Target, a DUF1828 domain-containing protein from Companilactobacillus (possibly one domain of it): MTSIANDKKKRESKMDNDSYLTFPFEMGTLKEIKIRKIISGDQISLTDDGKVVRELILAGIGLNQVQECATKFGVDFDNQTLTITTDIDHVKMAKDKILQTMLLLATR

Starting binder, a nanobody numbered sequentially along its chain: QVQLQESGGGLVQAGGSLRLSCAASGNTVSRMPVGWYRQAPGKEREFVAGIIGDTTLYADSVKGRFTISRDNAKNTVYLQMNSLKPEDTAVYYCAAVTGPLLTSYWGQGTQVTVSS

In silico complex, binder last:
């Protein structure tokens, strides 16, 4: 009498190419801010995946305001998503710029 | 509801230093972006410095002279202002942003006057 019970699929799946920078402050309805970090070769991209932009829009901040502020800090705004791409050696500066953009857009 | 109270302003000679304080109640300063802004007579309000999580941000005109910091135990954000110039003369305001509609909460301001 042998019963091979198994197993299970692991409910948890790892997203091998995705990692997040998590910031413990609230933005609109978000309880914390997650910025997705994407590594491709020698480049790294940081993106809000449009989630922070959605909160800004819901709070009444216009798309033109988002574009102008993003451009000022060298952050790309496209498809209602904020993204900054840089060499992997400059990820701290890229983080500072995308957060700066969010701070100045959110403070009225 | 967040309340912010600035203190530490005053009259100081050029080259001197002041430390401004922004005491918060109603939410913790580590959970919301906090910034310092200033407005001189006849001018628009301008960003001075900000703190978001562990990241600090500065306007170019104050970089190297001003330092923003946070004391979570006192629920207070500070602006240390060194090498003050007459051009730094303004009312300084702290502001925080929180809540689902990104409400900005402002202090009442503290006057900084730098004499030459």
């Amino acid at each position: 009498m042998t019963s091979i019970a198994n197993d299970k699929k692991k409910r948890e799946s790892k997203m091998d190419n995705d990692s997040y920078l998590t910031f413990p402050f609230e933005m609109g309805t978000l309880k914390e801010i997650k910025i997705r970090k994407i590594i491709s070769g020698d480049q790294i991209s940081l993106t809000d995946d449009g989630k922070v932009v959605r909160e800004l829009i819901l709070a009444g901040i216009g798309l033109n305001q988002v574009q102008e502020c993003a451009t000022k800090f060298g952050v790309d705004f496209d498809n209602q998503t904020l993204t900054i791409t840089t060499d992997i050696d400059h990820v701290k500066m890229a983080k500072d710029k995308i957060l700066q953009t969010m701070l100045l857009l959110a403070t009225r | 509801q967040v309340q912010l109270q600035e203190s530490g302003g005053g009259l100081v000679q050029a080259g001197g230093s002041l430390r401004l304080s922004c005491a918060a109640s109603g939410n913790t300063v580590s959970r919301m972006p906090v910034g310092w802004y200033r407005q001189a007579p006849g001018k628009e309000r301008e960003f001075v410095a900000g703190i978001i999580g562990d990241t600090t941000l500065y306007a170019d005109s104050v970089k190297g002279r001003f330092t923003i910091s946070r004391d979570n135990a006192k629920n207070t954000v500070y602006l240390q202002m060194n090498s003050l110039k007459p051009e730094d003369t303004a009312v300084y305001y702290c502001a925080a942003v929180t809540g689902p509609l990104l409400t900005s909460y402002w202090g009442q301001g503290t006057q900084v006057t730098v004499s030459s």

The site combines a target loop running from P24 to G28, helical surfaces around L56 and from L99 to T107, and the terminal R108. The binder's CDR1 meets the loop: P33 rests on target F25, and R31 forms a salt bridge and a backbone hydrogen bond with E26. In CDR2, I52, T55 and L57 cover target F25, L99, Q100 and L103. Framework residues Y37 and F47 meet target T107 and L104, respectively, while CDR3 lies along target M27, L56 and A106 to R108. All structures and effects here are computed, not measured, with each outcome drawn from comparing predicted interfaces.

Trial 1, L102A, gives a poorer predicted binder than the starting sequence, which remains the working design. This CDR3 leucine nestles against target M27, G28, L56 and A59, and its backbone hydrogen-bonds to R108. The alanine variant has no reliable pose, probably because a methyl group cannot fill that largely nonpolar space.

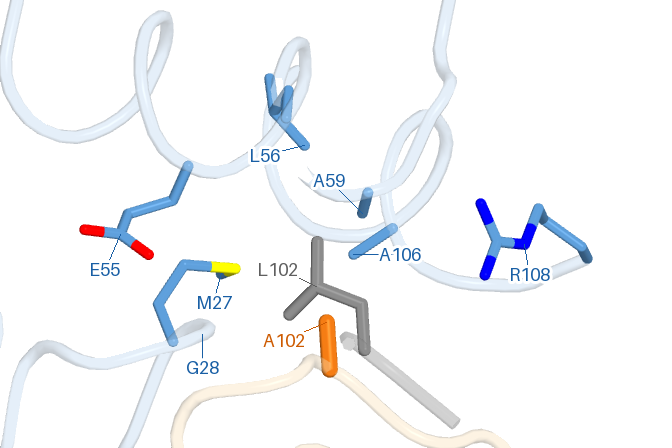
L102A, laid onto the earlier pose near target M27, L56, A59 and R108, with the old side chain gray, the new one orange and target residues blue. Each close-up shows one of several predicted models, with close polar atoms joined by dashes; a bond that most other predictions lack is treated as absent in the text.

In trial 2, P33R/P100Q/L102M, predicted affinity decreases. The mutations put a charge where the binder meets target F25, free a CDR3 backbone position that grazes target G28, T29 and E55, and replace the buried-looking leucine with a more flexible chain. The placement becomes uncertain, and no single mutation can be blamed.

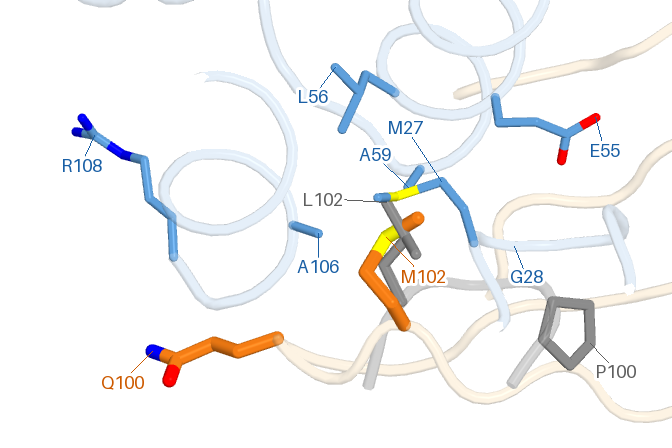
L102M and P100Q with target M27, G28, E55 and L56.

Trial 3, G99S, scores below the working design. This CDR3 glycine only brushes target G28, yet serine leaves the pose unresolved. The loop may need a bend, or a close approach, that glycine allows best.

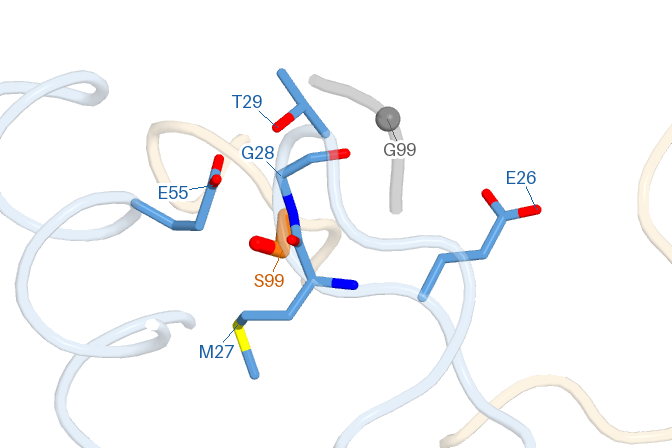
G99S, laid onto the earlier pose beside target E26, M27 and G28.

S30D/G99P, in trial 4, is expected to hurt. Binder S30 in CDR1 sits at the edge of target P24, and no dependable pose emerges for the variant. Proline's rigidity could disturb the CDR3 turn, although the new acid may also contribute.

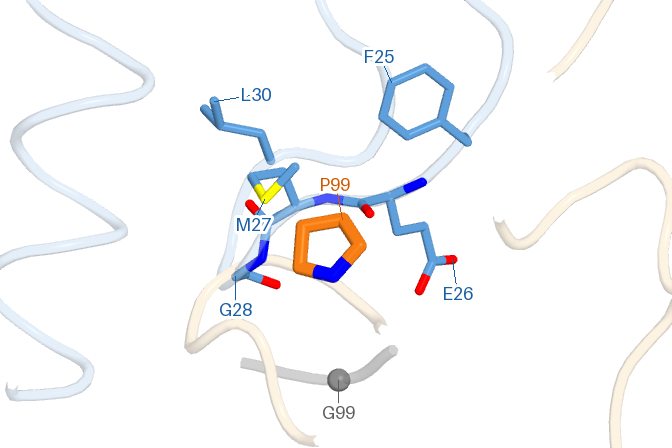
G99P, laid onto the earlier pose near target F25, E26 and G28.

Trial 5, T55Y, is a better predicted binder and becomes the working design. Threonine at this CDR2 position packs only against target L99. Tyrosine keeps that contact, extends to F23, K95 and D96, and hydrogen-bonds to D96, while binder L57 gains contact with target D96 and L99. A broad ring with a polar tip seems well matched to this mixture of nonpolar surface and charged groups.

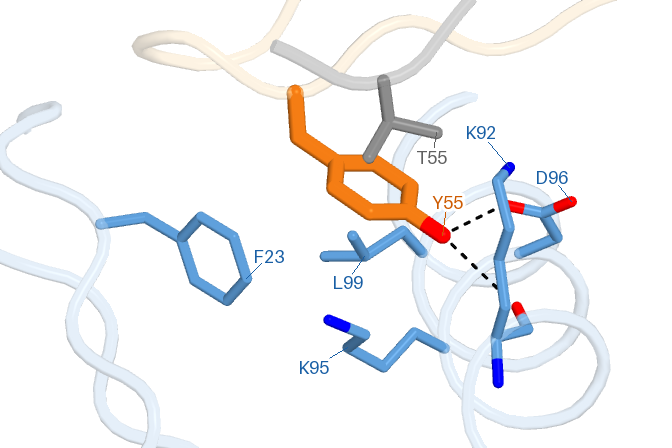
T55Y with target F23, K95, D96 and L99.

Trial 6 repeats L102A on the new background, and predicted affinity decreases again. The leucine now reaches target A106 as well as its earlier partners. Without it the binder has no clear placement, so the tyrosine in CDR2 apparently cannot substitute for this CDR3 contact.

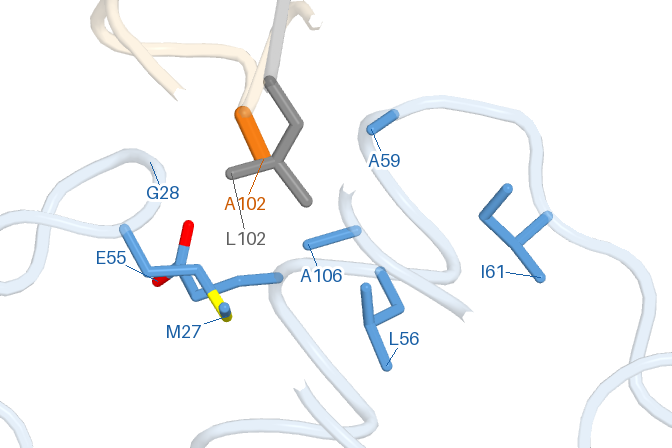
L102A with target M27, L56, A59 and A106.

In trial 7, L57K/Y58S scores far below the working design. Binder L57 lies across target D96, L99 and Q100, and its CDR2 neighbor Y58 just reaches Q100. Lysine might seem a natural partner for D96, but no trustworthy pose results. Lost leucine packing is a plausible cause, as is removal of the aromatic ring.

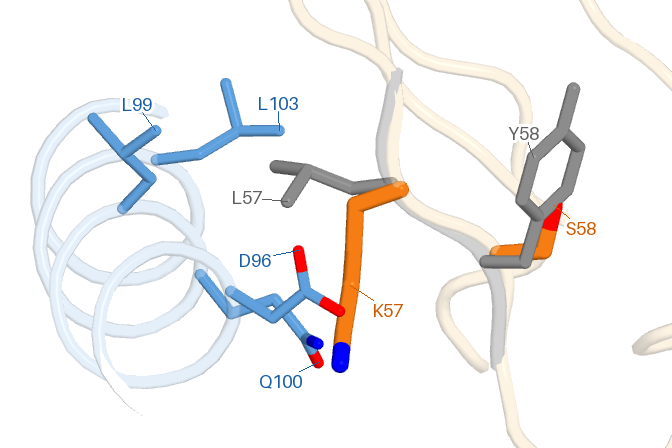
L57K and Y58S, laid onto the earlier pose near target D96, L99 and Q100.

G99E, in trial 8, is expected to hurt greatly. The glycine's light touch on target G28 gives way to an uncertain pose. Glutamate adds bulk to the turn and may also be repelled by nearby target E26, though charge would not explain the serine result.

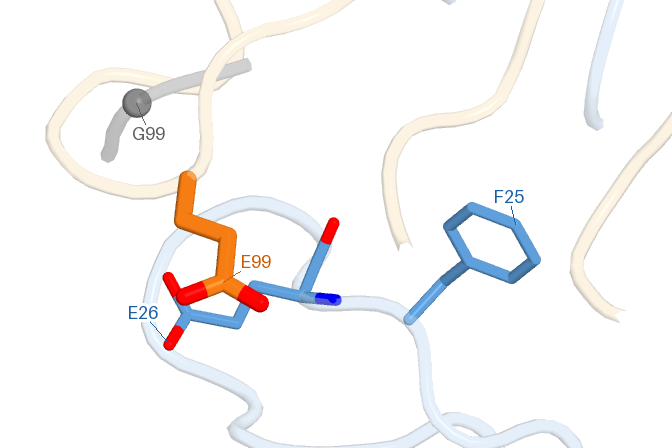
G99E, laid onto the earlier pose beside target F25 and E26.

Trial 9, I51Y/L57N/P100S, is a much poorer predicted binder. In CDR2, I51 has no steady target contact, whereas L57 covers target D96, L99 and Q100; binder P100 merely skims target G28 and T29. The variant cannot be placed with confidence. Asparagine may pack less well than leucine, but either of the other mutations could distort a loop.

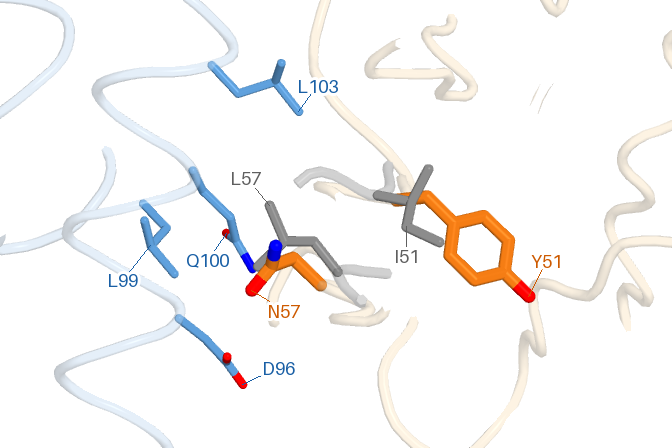
L57N and I51Y with target D96, L99, Q100 and L103.

With P100R/L101T in trial 10, predicted affinity increases sharply, and both mutations enter the working design. Arginine packs against target E26, where proline had only grazed G28 and T29. Threonine gives up the backbone hydrogen bond that L101 made to target R108.

The interface also shifts elsewhere. Binder Y37 takes over target L104 from F47, I52 reaches target P24, and S104 hydrogen-bonds to the backbone of target A106, which L102 no longer packs against. A positive side chain beside E26 is chemically sensible, but the gain belongs to the pair of mutations and may partly reflect this resettling.

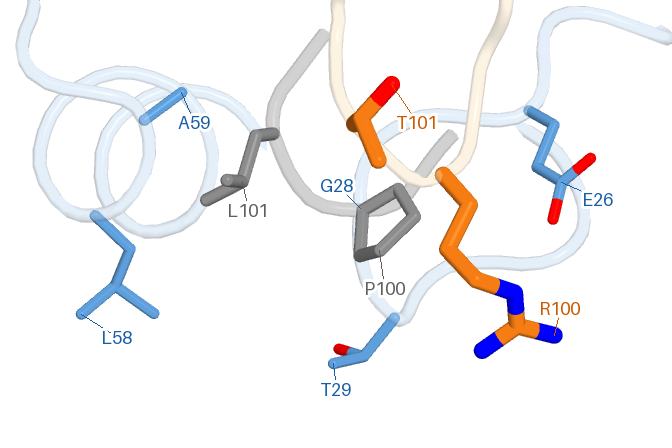
P100R and L101T with target E26, G28, T29 and A59.

Trial 11, A95H, scores far below the working design. This alanine, at the base of CDR3, lightly touches target T107. With histidine there is no convincing pose, which suggests too little room for a ring.

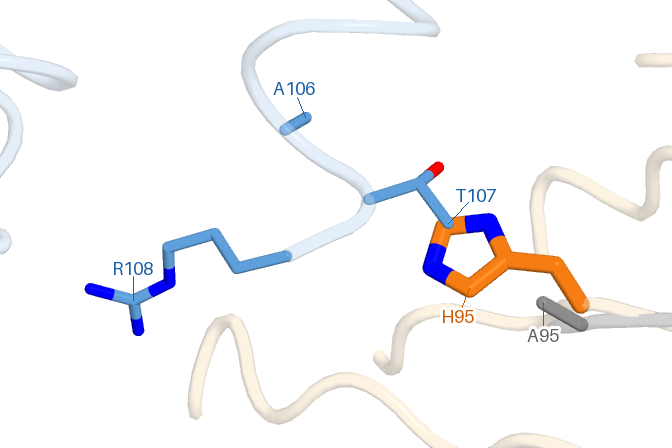
A95H, laid onto the earlier pose near target A106, T107 and R108.

P33W/L57R/V97L, in trial 12, makes a far poorer predicted binder. It enlarges the residues lying against target F25, against D96, L99 and Q100, and against A106 and T107, respectively. The pose becomes unreliable, perhaps through crowding, but the effects cannot be separated.

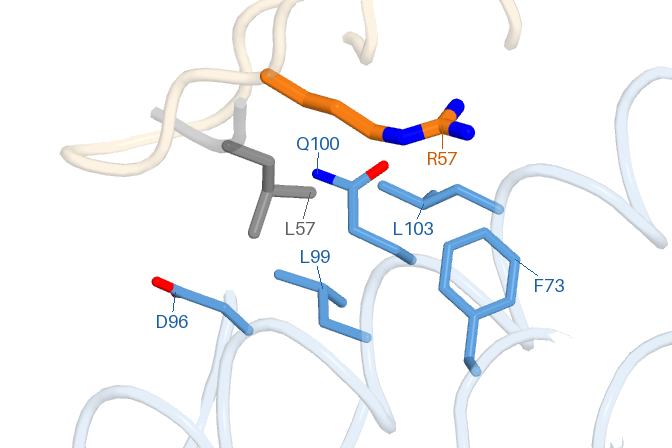
L57R with target F73, D96, L99 and Q100.

In trial 13, T28S/Y55I, predicted affinity decreases steeply. Binder T28 in CDR1 has no steady contact, so suspicion falls mainly on position 55. Isoleucine lacks both the tyrosine's reach toward target F23 and K95 and its hydroxyl for D96, and the variant finds no secure placement.

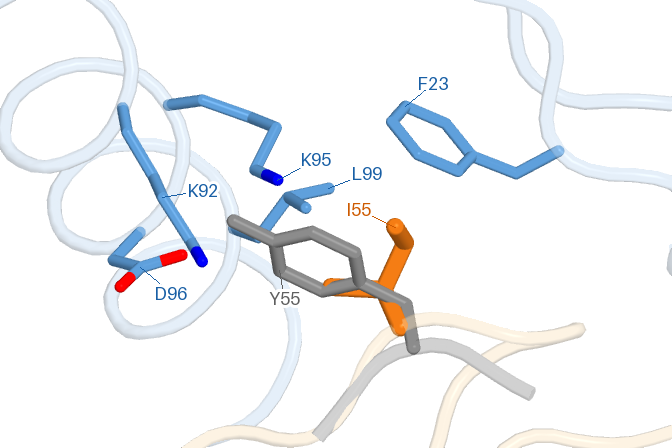
Y55I with target F23, K95, D96 and L99.

Trial 14, Y58L/T103V/S104G, is expected to hurt substantially. Binder L58 retains the backbone hydrogen bond to target Q100, and V103 gains only a faint touch on target A106. Glycine, however, loses S104's hydrogen bonds to the backbone of target A106 and R108, along with its packing on T107. Binder Y37, F47 and I52 also lose packing on target T107, L103 and P24, respectively. The missing serine is the likeliest explanation, though it is not tested alone.

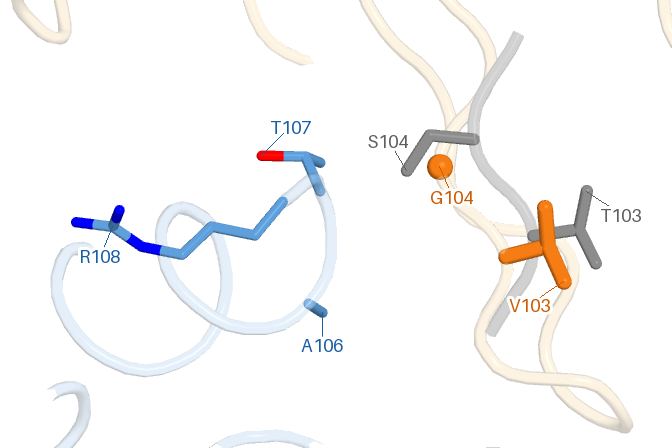
S104G and T103V with target A106, T107 and R108.

R31K, in trial 15, scores below the working design. By now binder R31 no longer pairs with target E26 and only brushes P24. Lysine brushes F25 instead, and binder I52 slips off target P24. These small shifts offer little explanation for the decline.

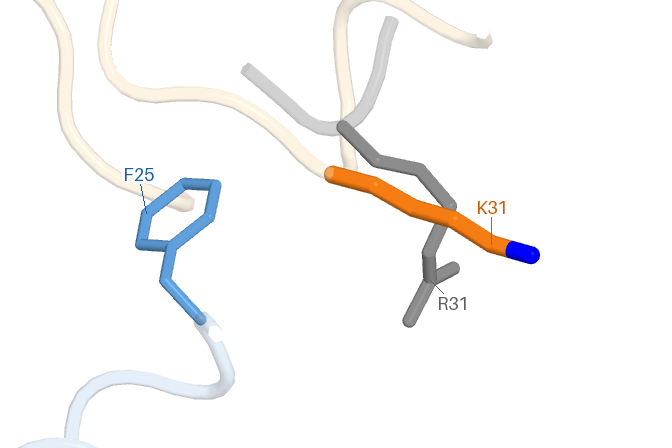
R31K beside target F25.

Trial 16, G99V, is a far poorer predicted binder. In the working design, G99 now forms a backbone-to-backbone hydrogen bond with target G28. Valine keeps it and adds packing on E26, but binder I52 loses target P24, and both S104's hydrogen bond and W106's packing with target R108 disappear. As with the other replacements, a side chain here seems to compromise how the loop sits.

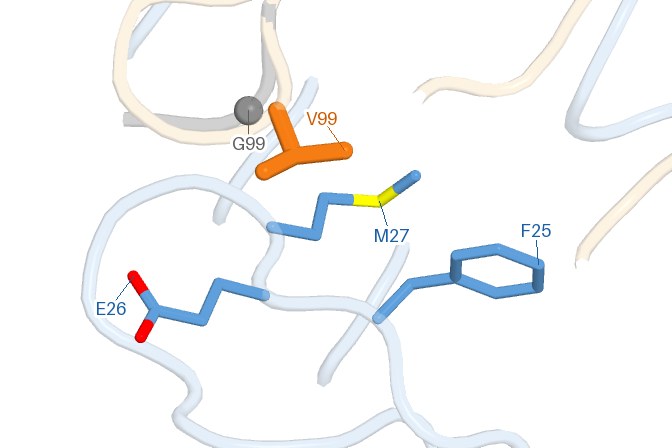
G99V with target F25, E26 and M27.

In trial 17, V29I/R31K/T98R, predicted affinity increases, and all three mutations join the working design. None of the new residues, in CDR1 or CDR3, steadily contacts the target. Binder F47 even loses packing on target L103, and S104 its hydrogen bond to A106, so the contacts do not explain the gain. Since R31K alone scores lower, the benefit presumably comes from the other mutations or the combination, perhaps through loop shape.

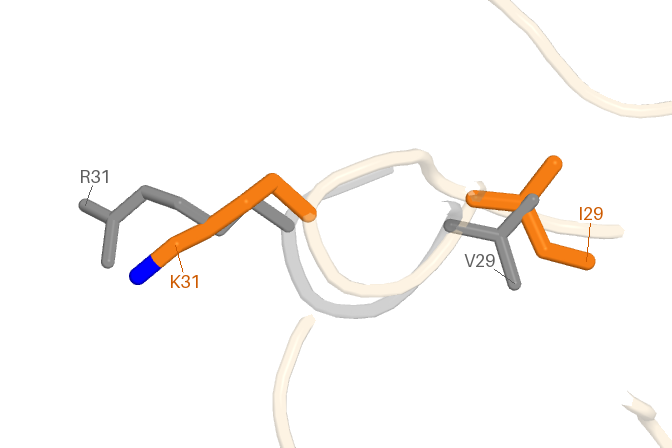
R31K and V29I, with no target residue close enough to be drawn.

Trial 18, P33L, scores far below the working design. Leucine keeps the contact with target F25 and adds L103, while binder V97 reaches F25, R100 forms a salt bridge with E26, and S104 packs on R108. Against this, binder Y58 loses its backbone hydrogen bond to target Q100, and S104 leaves T107. The larger residue may push the binder out of register, a reminder that extra contacts need not mean a better fit.

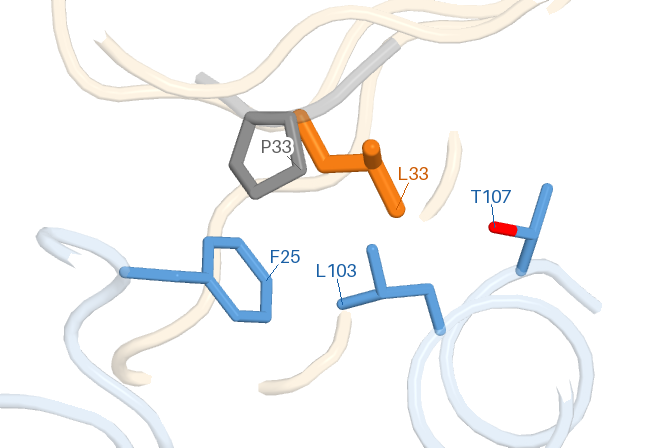
P33L with target F25, L103 and T107.

The best design is the one from trial 17, carrying V29I/R31K/T55Y/T98R/P100R/L101T. It is a far better predicted binder than the start, and its interface is modelled with confidence.

Final sequence: QVQLQESGGGLVQAGGSLRLSCAASGNTISKMPVGWYRQAPGKEREFVAGIIGDYTLYADSVKGRFTISRDNAKNTVYLQMNSLKPEDTAVYYCAAVRGRTLTSYWGQGTQVTVSS

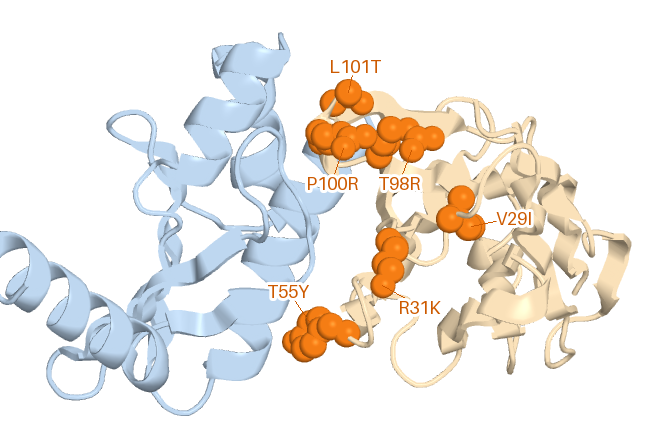
The whole final complex, with the target pale blue, the binder pale orange and side chains that differ from the start as orange spheres.

The predictions favor a binder with well-fitted side chains on both CDR2 and CDR3. Position 55 suits tyrosine, whose ring spans target F23, K95 and L99 while its hydroxyl can bond to D96. Position 102 suits leucine, filling the space by target M27, L56 and A59. Leucine also appears preferable at 57, across target L99 and Q100, although its polar and charged replacements are only tested in combination. Arginine at 100, beside target E26, is favored together with threonine at 101.

Close approaches call for compact residues: proline at 33 against target F25, glycine at 99 against G28, and alanine at 95 and probably serine at 104 against T107. The framework completes the modelled interface, with binder Y37 and W106 hydrogen-bonding to target T107, F47 lying on target F73 and Q100, and binder E44 and D60 forming salt bridges with target K72 and K97, though no trial mutates these positions.

The predictions argue against trimming L102, giving up the ring at 55, placing any of the tested side chains at 99, or adding bulk at 33 or 95, even when the larger residue makes new contacts.